A nanobody against endoribonuclease L-PSP

The surface of endoribonuclease L-PSP covered by this nanobody took in the exposed faces of neighbouring helices, a stretch of loop and the strand at the start of the chain. The target protein came from the Terrabacteria group, and the sequence used may represent a single domain of it. All structures and binding effects described here were predicted by computation, and none was measured.

Target sequence: MVAELKSVGPYSLYRWAGDLLFISGQLPINPHTGLLEEGFKDQCARSLSNIQTILEGEGLTLNDIVKLTVLVDDLEDFNEVNEVFEEVFDQPYPSRSTFEAARLPKDALIEIEAIAIKS

Starting nanobody sequence: EVQLAESGGGLVEPGGSLRLSCAASGRISSIKESGWGRQAPGKQRELVATIFRFGLSTYVDSVKGRFTISRDNAKNTVYLQMNSLKPEDTAVYYCNADVVNRGGRIYLSWGQGTQVTVSS

Predicted starting complex, target first:
Amino acid sequence: MVAELKSVGPYSLYRWAGDLLFISGQLPINPHTGLLEEGFKDQCARSLSNIQTILEGEGLTLNDIVKLTVLVDDLEDFNEVNEVFEEVFDQPYPSRSTFEAARLPKDALIEIEAIAIKS
Amino acid sequence: EVQLAESGGGLVEPGGSLRLSCAASGRISSIKESGWGRQAPGKQRELVATIFRFGLSTYVDSVKGRFTISRDNAKNTVYLQMNSLKPEDTAVYYCNADVVNRGGRIYLSWGQGTQVTVSS
Repeated sequence: MVAELKSVGPYSLYRWAGDLLFISGQLPINPHTGLLEEGFKDQCARSLSNIQTILEGEGLTLNDIVKLTVLVDDLEDFNEVNEVFEEVFDQPYPSRSTFEAARLPKDALIEIEAIAIKS
Repeated sequence: EVQLAESGGGLVEPGGSLRLSCAASGRISSIKESGWGRQAPGKQRELVATIFRFGLSTYVDSVKGRFTISRDNAKNTVYLQMNSLKPEDTAVYYCNADVVNRGGRIYLSWGQGTQVTVSS
């Protein structure tokens, strides 16, 4: 079975605007199980992996991301976001906003959206 | 077509160790993300370890510090080193992987499983 991500509502999974690729917020849903990952680190990694899958489908990589918006359930996890991102991204890092949401879909601990650029 | 084959299961005493292997075969260029799940009798399958395509490894709490997932891309093989085994680790262990074939396509696959039994 080929890995595939799909939107589940009235929104696009991603949209091009000129050379910019806007990627909808990715919940940490494991494509093998259809369920959220357990634990914050797993969810953070999964959201990035789902973003990476979308990027690869358009011929891009994580290094093409210029902006991340990171929504967390609890800002106590802020340092763990940094730890994961340090392991995943090369410098220069994407620009970033990180903030606490009152509640995320499916009670996720994190959701990440991205803007990438075609070089 | 891509196939995954698990091996290395067996009977072991509590506190013992086993190393599971998951070999990908077919016209393979690489393994990207992979993981191990397990299913005990009467329970649902649960994921226990994941190694993401960017190299980060994660574990469920019940196995942290005892299990280590690793990947050897030269051999198209994923491993699960299981130390300090407990009776509650008894299950059929299944690997999964995103496998890239020689044509660049990505396949999601699960193996058939290997039995791990921990008993005195």

Residues were numbered sequentially along each chain, without an antibody numbering scheme. Mutations were made only in the binder, mostly in its three variable loops, CDR1, CDR2 and CDR3. Each variant was built on the running best and compared with it. At first that was the starting design, which could not be placed on the target with confidence.

Where Phe52Met was made in CDR2, the binder's predicted affinity slipped. A flat aromatic ring had given way to a flexible chain that was still hydrophobic. Neither version had a dependable position on the target, so no particular contact could be blamed.

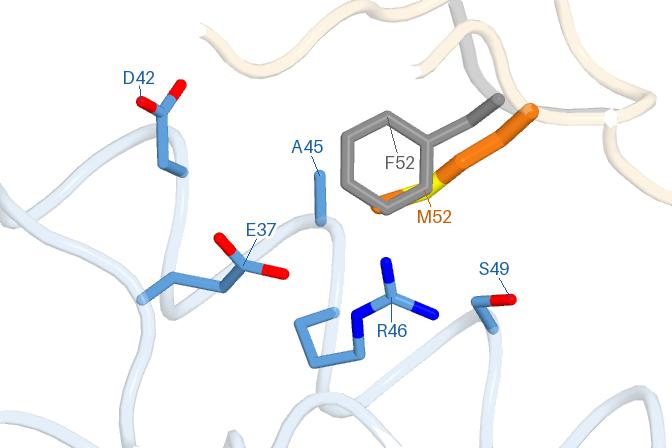
Phe52Met near target Glu37, Asp42, Ala45, Arg46 and Ser49, with the old side chain in gray, the new one in orange and the target's residues in blue. The close-ups each come from a single predicted structure, whose polar contacts are dashed; the text follows the consensus of the predictions, so the two can differ.

What the Glu33Gln variant did to predicted binding was reduce it. This CDR1 mutation preserved the shape of the side chain while removing its negative charge. The charge may have been useful, although the complex was too uncertain to reveal a partner for it.

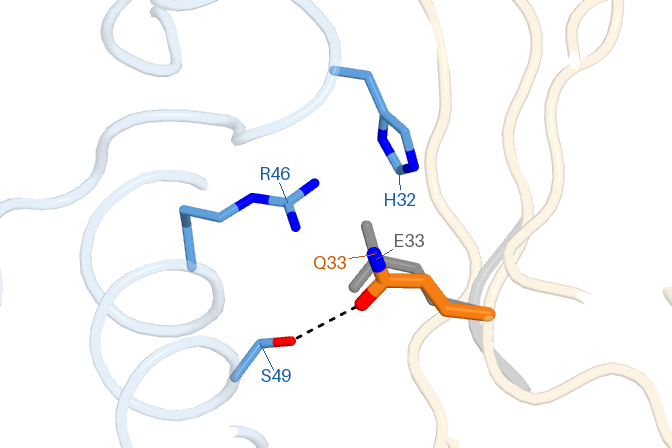
Glu33Gln with target His32, Arg46 and Ser49.

The Leu108Lys variant was predicted to bind the target worse. It exchanged a branched hydrocarbon in CDR3 for a long, positively charged side chain, and the binding mode remained unresolved.

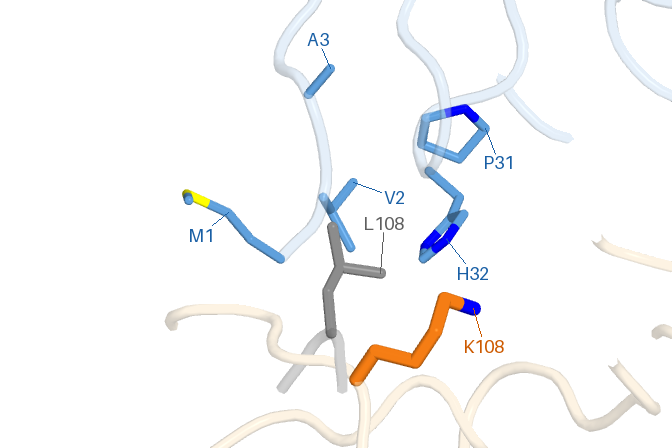
Leu108Lys with target Met1, Val2, Ala3, Pro31 and His32.

Where Ser57Glu+Leu108Asn was introduced, computed affinity fell. CDR2 acquired a negative charge, and CDR3 took a small amide in place of its leucine. With two changes and no reliable model of the interface, the loss could be assigned to neither.

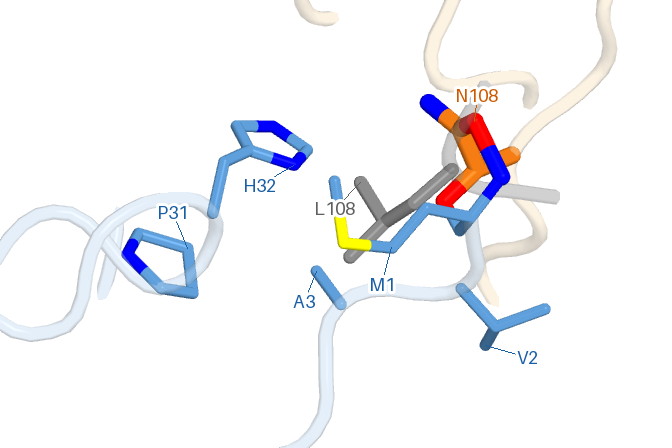
The Leu108Asn mutation with target Met1, Val2, Ala3, Pro31 and His32.

The effect of Phe52Asn on modelled binding was to weaken it. The small polar replacement, like methionine before it, left the placement in doubt. Taken together, the two variants hinted that the aromatic ring was worth keeping.

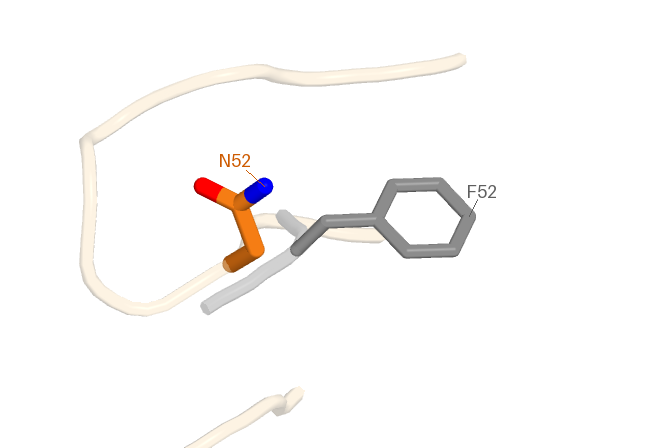
Phe52Asn, with the old binder laid onto the new pose and no target residue near enough to draw.

The Thr50Ser+Phe54Tyr variant was expected to bind less well. Both CDR2 changes were small, one removing a methyl group and the other adding a hydroxyl. No trustworthy contacts emerged to explain the result.

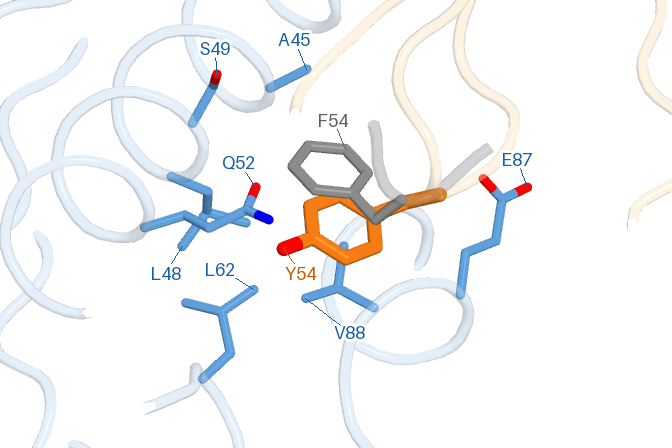
The Phe54Tyr mutation with target Ala45, Leu48, Ser49, Gln52, Leu62, Glu87 and Val88.

Where Glu33Tyr was made, predicted affinity dropped. The binder was still not reliably placed. Tyrosine and glutamine differed greatly in bulk, but both removed the acid from this CDR1 position, which suggested that charge was the relevant property.

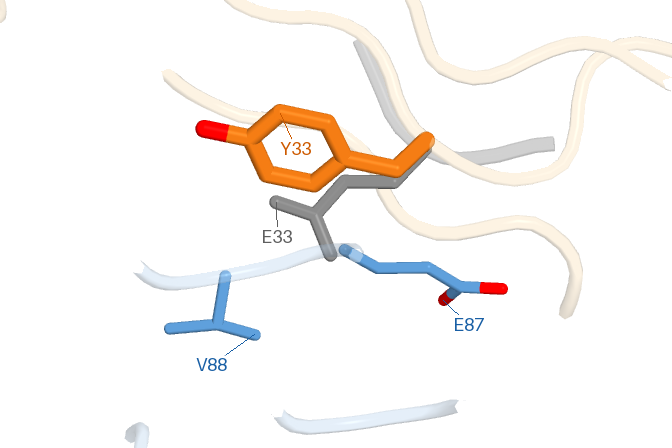
Glu33Tyr near target Glu87 and Val88, with the old binder laid onto the new pose.

What Phe54Tyr+Ser57Tyr did to computed binding was lower it. Tyrosines are common in antibody binding sites, where they offer both a broad ring and a hydrogen-bonding group, but this pair in CDR2 produced no settled complex. The starting design remained the running best.

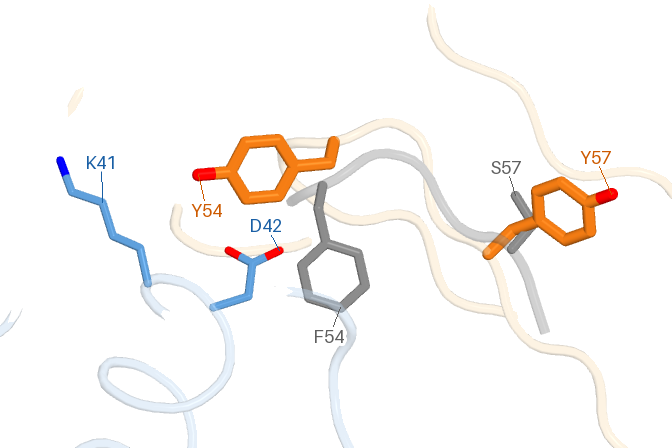
Phe54Tyr+Ser57Tyr near target Lys41 and Asp42, with the old binder laid onto the new pose.

The Gly104Asn variant was predicted to bind the target better, and it became the running best. The nanobody could now be positioned on the target, yet the new CDR3 asparagine made no consistent contact with it. Direct interactions therefore did not explain the gain. Replacing glycine narrows the conformations open to a backbone, so the loop may have become better organized.

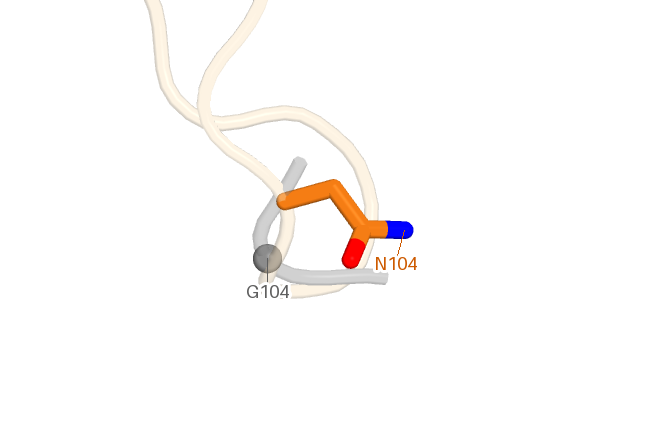
Gly104Asn, with the old binder laid onto the new pose and no target residue within drawing range.

Where Thr58Ile+Arg105Glu was added, predicted affinity climbed steeply, and both mutations were carried forward. In CDR2, Thr58 had rested against target Lys41 and Asp42 and formed a hydrogen bond to Asp42. Ile58 gave up that bond and lay against Glu37 and Asp42. In CDR3, Arg105 had touched target Val2, whereas Glu105 sat close to target Glu4, a pairing of like charges that would ordinarily be unfavorable.

The whole binder also shifted. Its Lys32 came against target Thr53, its Leu56 reached Val88, and its framework residue Asp61 approached the similarly charged Glu38. Binder Arg53 lost its contact with Gln52 and its hydrogen bonds to Thr53 and the backbone of Ser49. Since the local changes looked unpromising, the gain plausibly came from the new overall fit. Neither mutation was tested alone, so neither could take the credit.

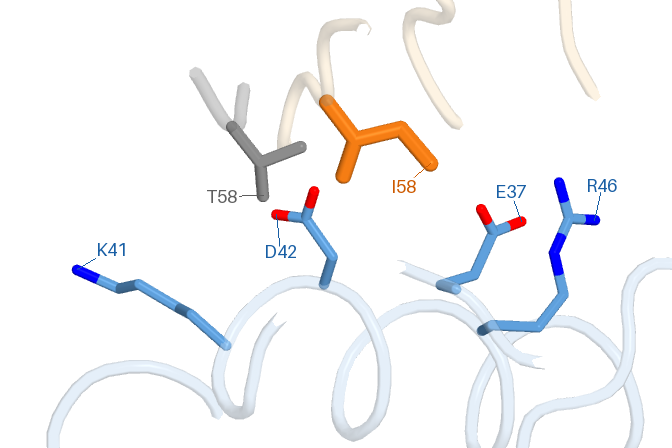
The Thr58Ile mutation with target Glu37, Lys41, Asp42 and Arg46.

What the Arg53Gly variant did to predicted binding, relative to the running best, was essentially nothing. In the shifted pose, this CDR2 arginine had formed a salt bridge with target Glu56. Glycine made no lasting contact, while binder Glu105 picked up one with target Val2. The bridge apparently contributed little on balance, as often happens when water competes for both charges. The running best kept Arg53.

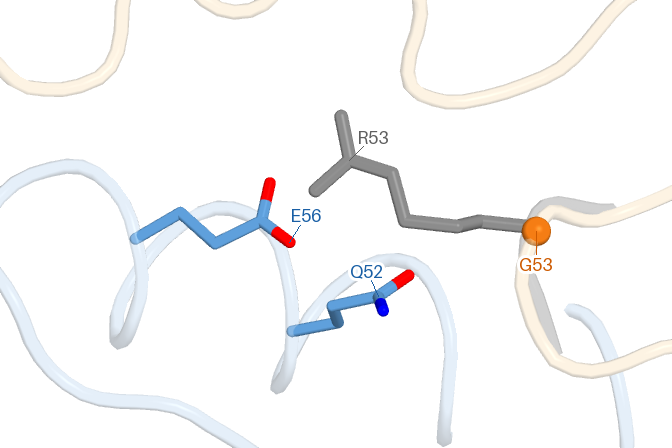
Arg53Gly with target Gln52 and Glu56.

The Asn104Tyr variant bound the target worse in the prediction and was set aside. By this stage Asn104 lay against target Leu5, and their backbones were hydrogen bonded. Tyr104 had no stable hold on the target, and the binder moved. Its Arg53 met Gln52 and its Tyr107 met His32, but its Lys32 left Thr53, Ile58 left Glu37, and Asp61 drew away from Glu38. Asparagine had now outperformed both glycine and tyrosine, perhaps because it favored a loop shape that suited the start of the target chain.

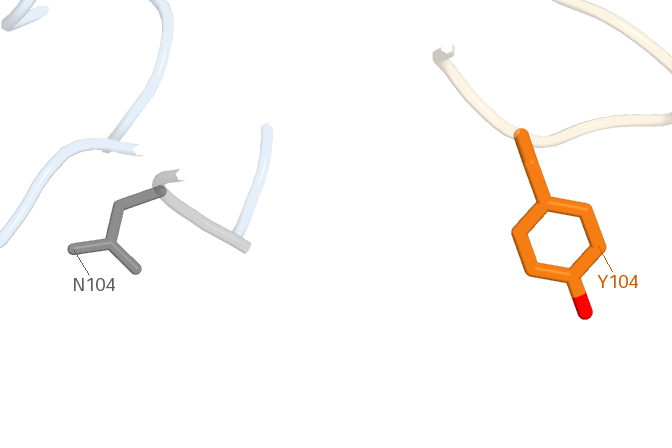
Asn104Tyr, with the old binder laid onto the new pose and no target residue close enough to appear.

Where Glu33Lys was made, modelled affinity fell sharply. Binder Glu33 had formed a salt bridge with target Arg46, and with lysine in its place the complex could no longer be predicted reliably. The reversal would have put a positive charge opposite the arginine. A need for an acid here also fitted the earlier results with glutamine and tyrosine and, set beside Arg53Gly, suggested that salt bridges in one interface could differ widely in value.

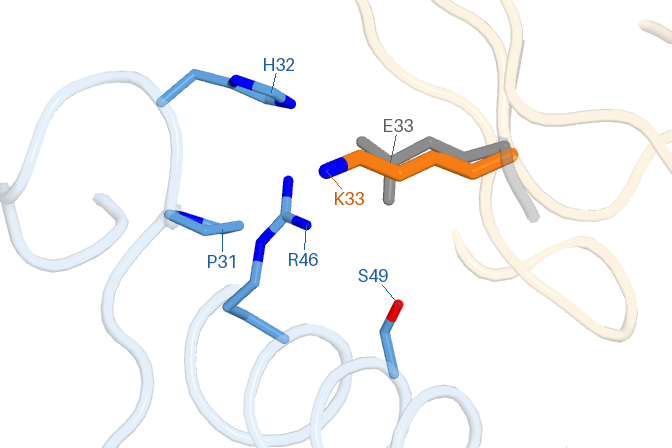
Glu33Lys with target Pro31, His32, Arg46 and Ser49, the variant laid onto the earlier design's pose.

The effect of Asp98Tyr on computed binding was a large reduction. Asp98, in CDR3, had touched target His32 and formed a hydrogen bond with it. Tyr98 still leaned on the histidine, but its hydrogen bond went to Asn30. Elsewhere, binder Glu105 gained contact with Val2 and Leu108 lost contact with Met1. The short carboxylate seemed a much better partner for the histidine ring, and a new hydrogen bond nearby did not make up for it.

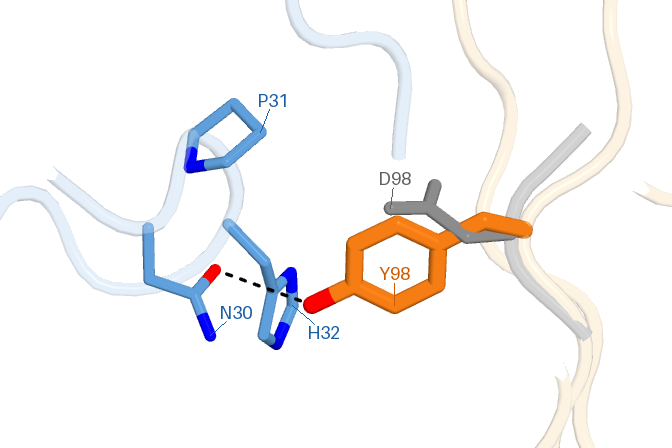
Asp98Tyr with target Asn30, Pro31 and His32.

The Glu33Thr+Phe54Thr variant was predicted to bind far worse. It removed both the acid that paired with target Arg46 and the CDR2 ring that nestled among target Ala45, Leu48, Ser49, Gln52 and Val88. Threonine could supply neither the charge of the first nor the nonpolar area of the second, and the binder lost its well-defined position. Either change might have been enough.

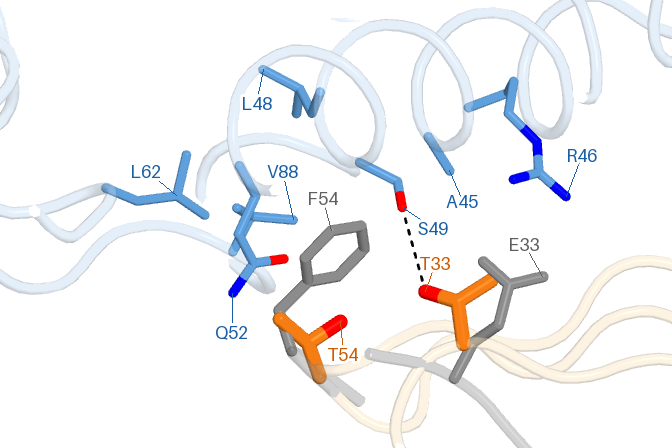
Glu33Thr+Phe54Thr with target Ala45, Arg46, Leu48, Ser49, Gln52, Leu62 and Val88.

Where Ile106Pro+Tyr107Phe was introduced in CDR3, expected affinity declined. Ile106 had formed a backbone hydrogen bond with target Ala3 and fitted against Leu5, Pro31, His32 and Thr53, whereas Pro106 retained only Pro31. Tyr107 had rested on target Val2, whereas Phe107 merely grazed His32. Binder Leu108 also lost its backbone bond and packing with Met1, and binder Lys32 parted from Thr53. Proline lacks a backbone amide hydrogen and pairs poorly with a strand, making it the likelier cause, although the two mutations were not separated.

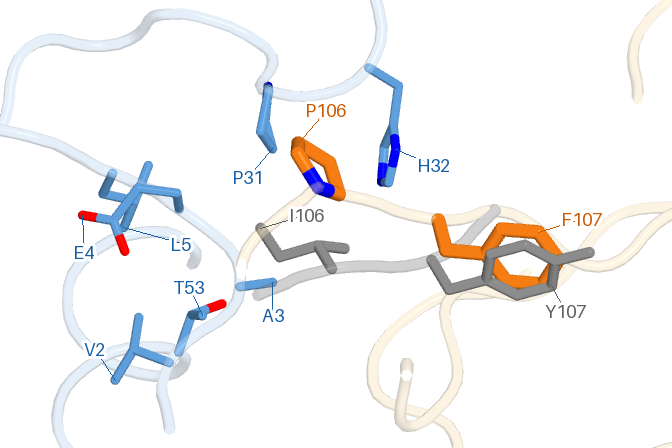
Ile106Pro+Tyr107Phe with target Val2, Ala3, Glu4, Leu5, Pro31, His32 and Thr53.

What Phe54Tyr alone did to predicted binding was reduce it greatly. Binder Phe54 had occupied the patch around target Ala45, Leu48, Ser49, Gln52 and Val88. Tyr54 kept Gln52 and Val88, reached Leu62 and formed a hydrogen bond to the backbone of Ala45, but lost the packing with Ala45, Leu48 and Ser49. In CDR3, Glu105 moved from target Glu4 toward Val2, and Leu108 lost contact with Met1. The hydroxyl probably displaced the ring from a snug, largely nonpolar seat, at a cost the hydrogen bond could not repay. Both earlier variants containing Tyr54 had also fared worse.

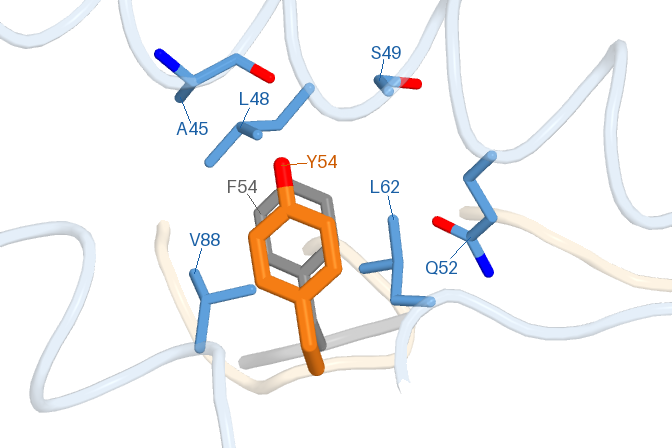
Phe54Tyr with target Ala45, Leu48, Ser49, Gln52, Leu62 and Val88.

The Leu56Arg+Ile58His variant bound much worse in the model. In CDR2, Leu56 had covered target Val84, Glu87 and Val88, and Ile58 had lain along Glu37 and Asp42. After both substitutions the binder's placement became uncertain. The nearby acids might have seemed good partners for arginine and histidine, but the result suggested that close nonpolar contact mattered more at one or both positions.

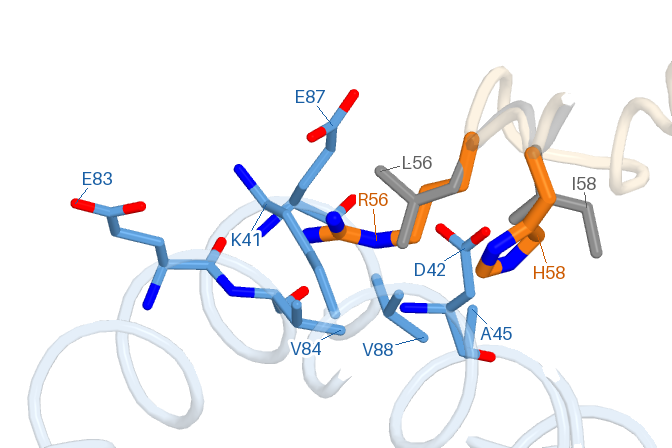
Leu56Arg+Ile58His with target Lys41, Asp42, Ala45, Glu83, Val84, Glu87 and Val88, the variant laid onto the earlier design's pose.

Where Ile106Leu was made, predicted affinity rose, and the variant became the running best. This CDR3 leucine preserved the backbone hydrogen bond with target Ala3 and the contacts with Pro31 and Thr53. It gave up those with Leu5 and His32, and binder Leu108 no longer rested against Met1. These losses did not explain the improvement. Leucine branches one carbon farther from the backbone than isoleucine, and may have fitted with less strain while keeping the strand pairing that the proline variant had lost.

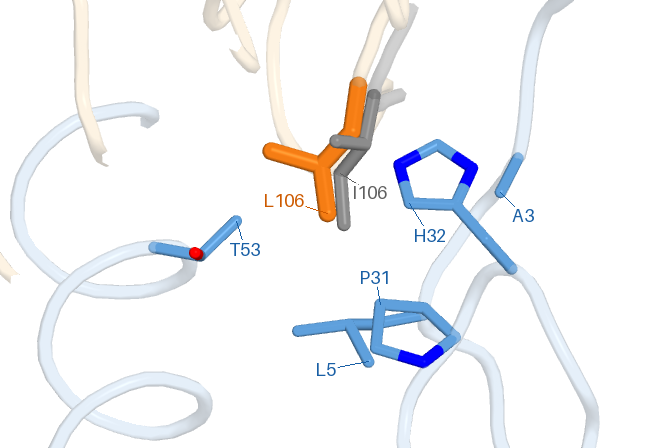
Ile106Leu with target Ala3, Leu5, Pro31, His32 and Thr53.

The best design overall thus carried Thr58Ile+Gly104Asn+Arg105Glu+Ile106Leu. It was predicted to bind far better than the starting nanobody, and its interface was modelled with confidence.

Final nanobody sequence: EVQLAESGGGLVEPGGSLRLSCAASGRISSIKESGWGRQAPGKQRELVATIFRFGLSIYVDSVKGRFTISRDNAKNTVYLQMNSLKPEDTAVYYCNADVVNRGNELYLSWGQGTQVTVSS

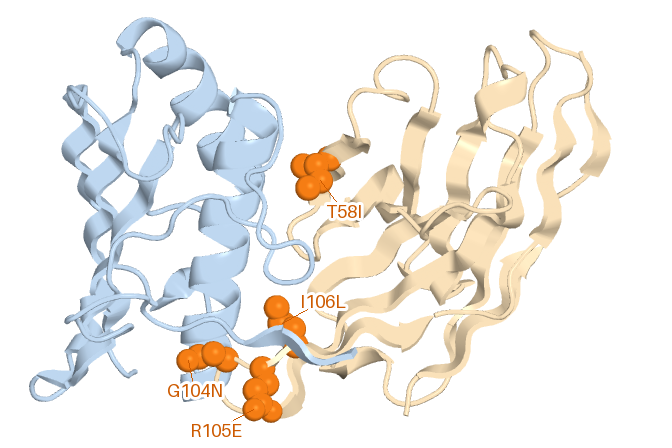
The whole final complex, with the target in pale blue, the binder in pale orange and the side chains that differ from the start as orange spheres.

On the target's helices, the predictions favored nonpolar contact backed by a well-placed charge. Binder position 54 called for an aromatic ring without a hydroxyl, seated among Ala45, Leu48, Ser49, Gln52 and Val88. Around it, binder Phe52 covered Ala45, Arg46 and Ser49, Leu56 reached Val84 and Val88, and Ile58 lay against Glu37 and Asp42, though the last two were changed only in pairs of mutations. Position 33 called for an acid facing target Arg46, while the bridge from binder Arg53 to Glu56 appeared dispensable. Binder Lys32 formed hydrogen bonds to Ser49 and Thr53, and framework Lys64 paired with Asp42, but neither was tested by mutation.

Along the target's opening strand and nearby loops, the predictions favored a CDR3 able to pair backbone to backbone, with binder Asn104, Leu106 and Leu108 bonding to target Leu5, Ala3 and Met1, respectively. They preferred asparagine at position 104, leucine at 106 and a short acid at 98 beside target His32. Like charges were tolerated between binder Glu105 and target Glu4, and between binder Asp61 and target Glu38, without evidence that they helped. What the predictions argued against was removing or reversing the charge at 33, replacing the phenylalanine at 52 or 54, putting a bulky ring at 98 or 104 and, less certainly, placing proline at 106 or polar side chains at 56, 58 and 108.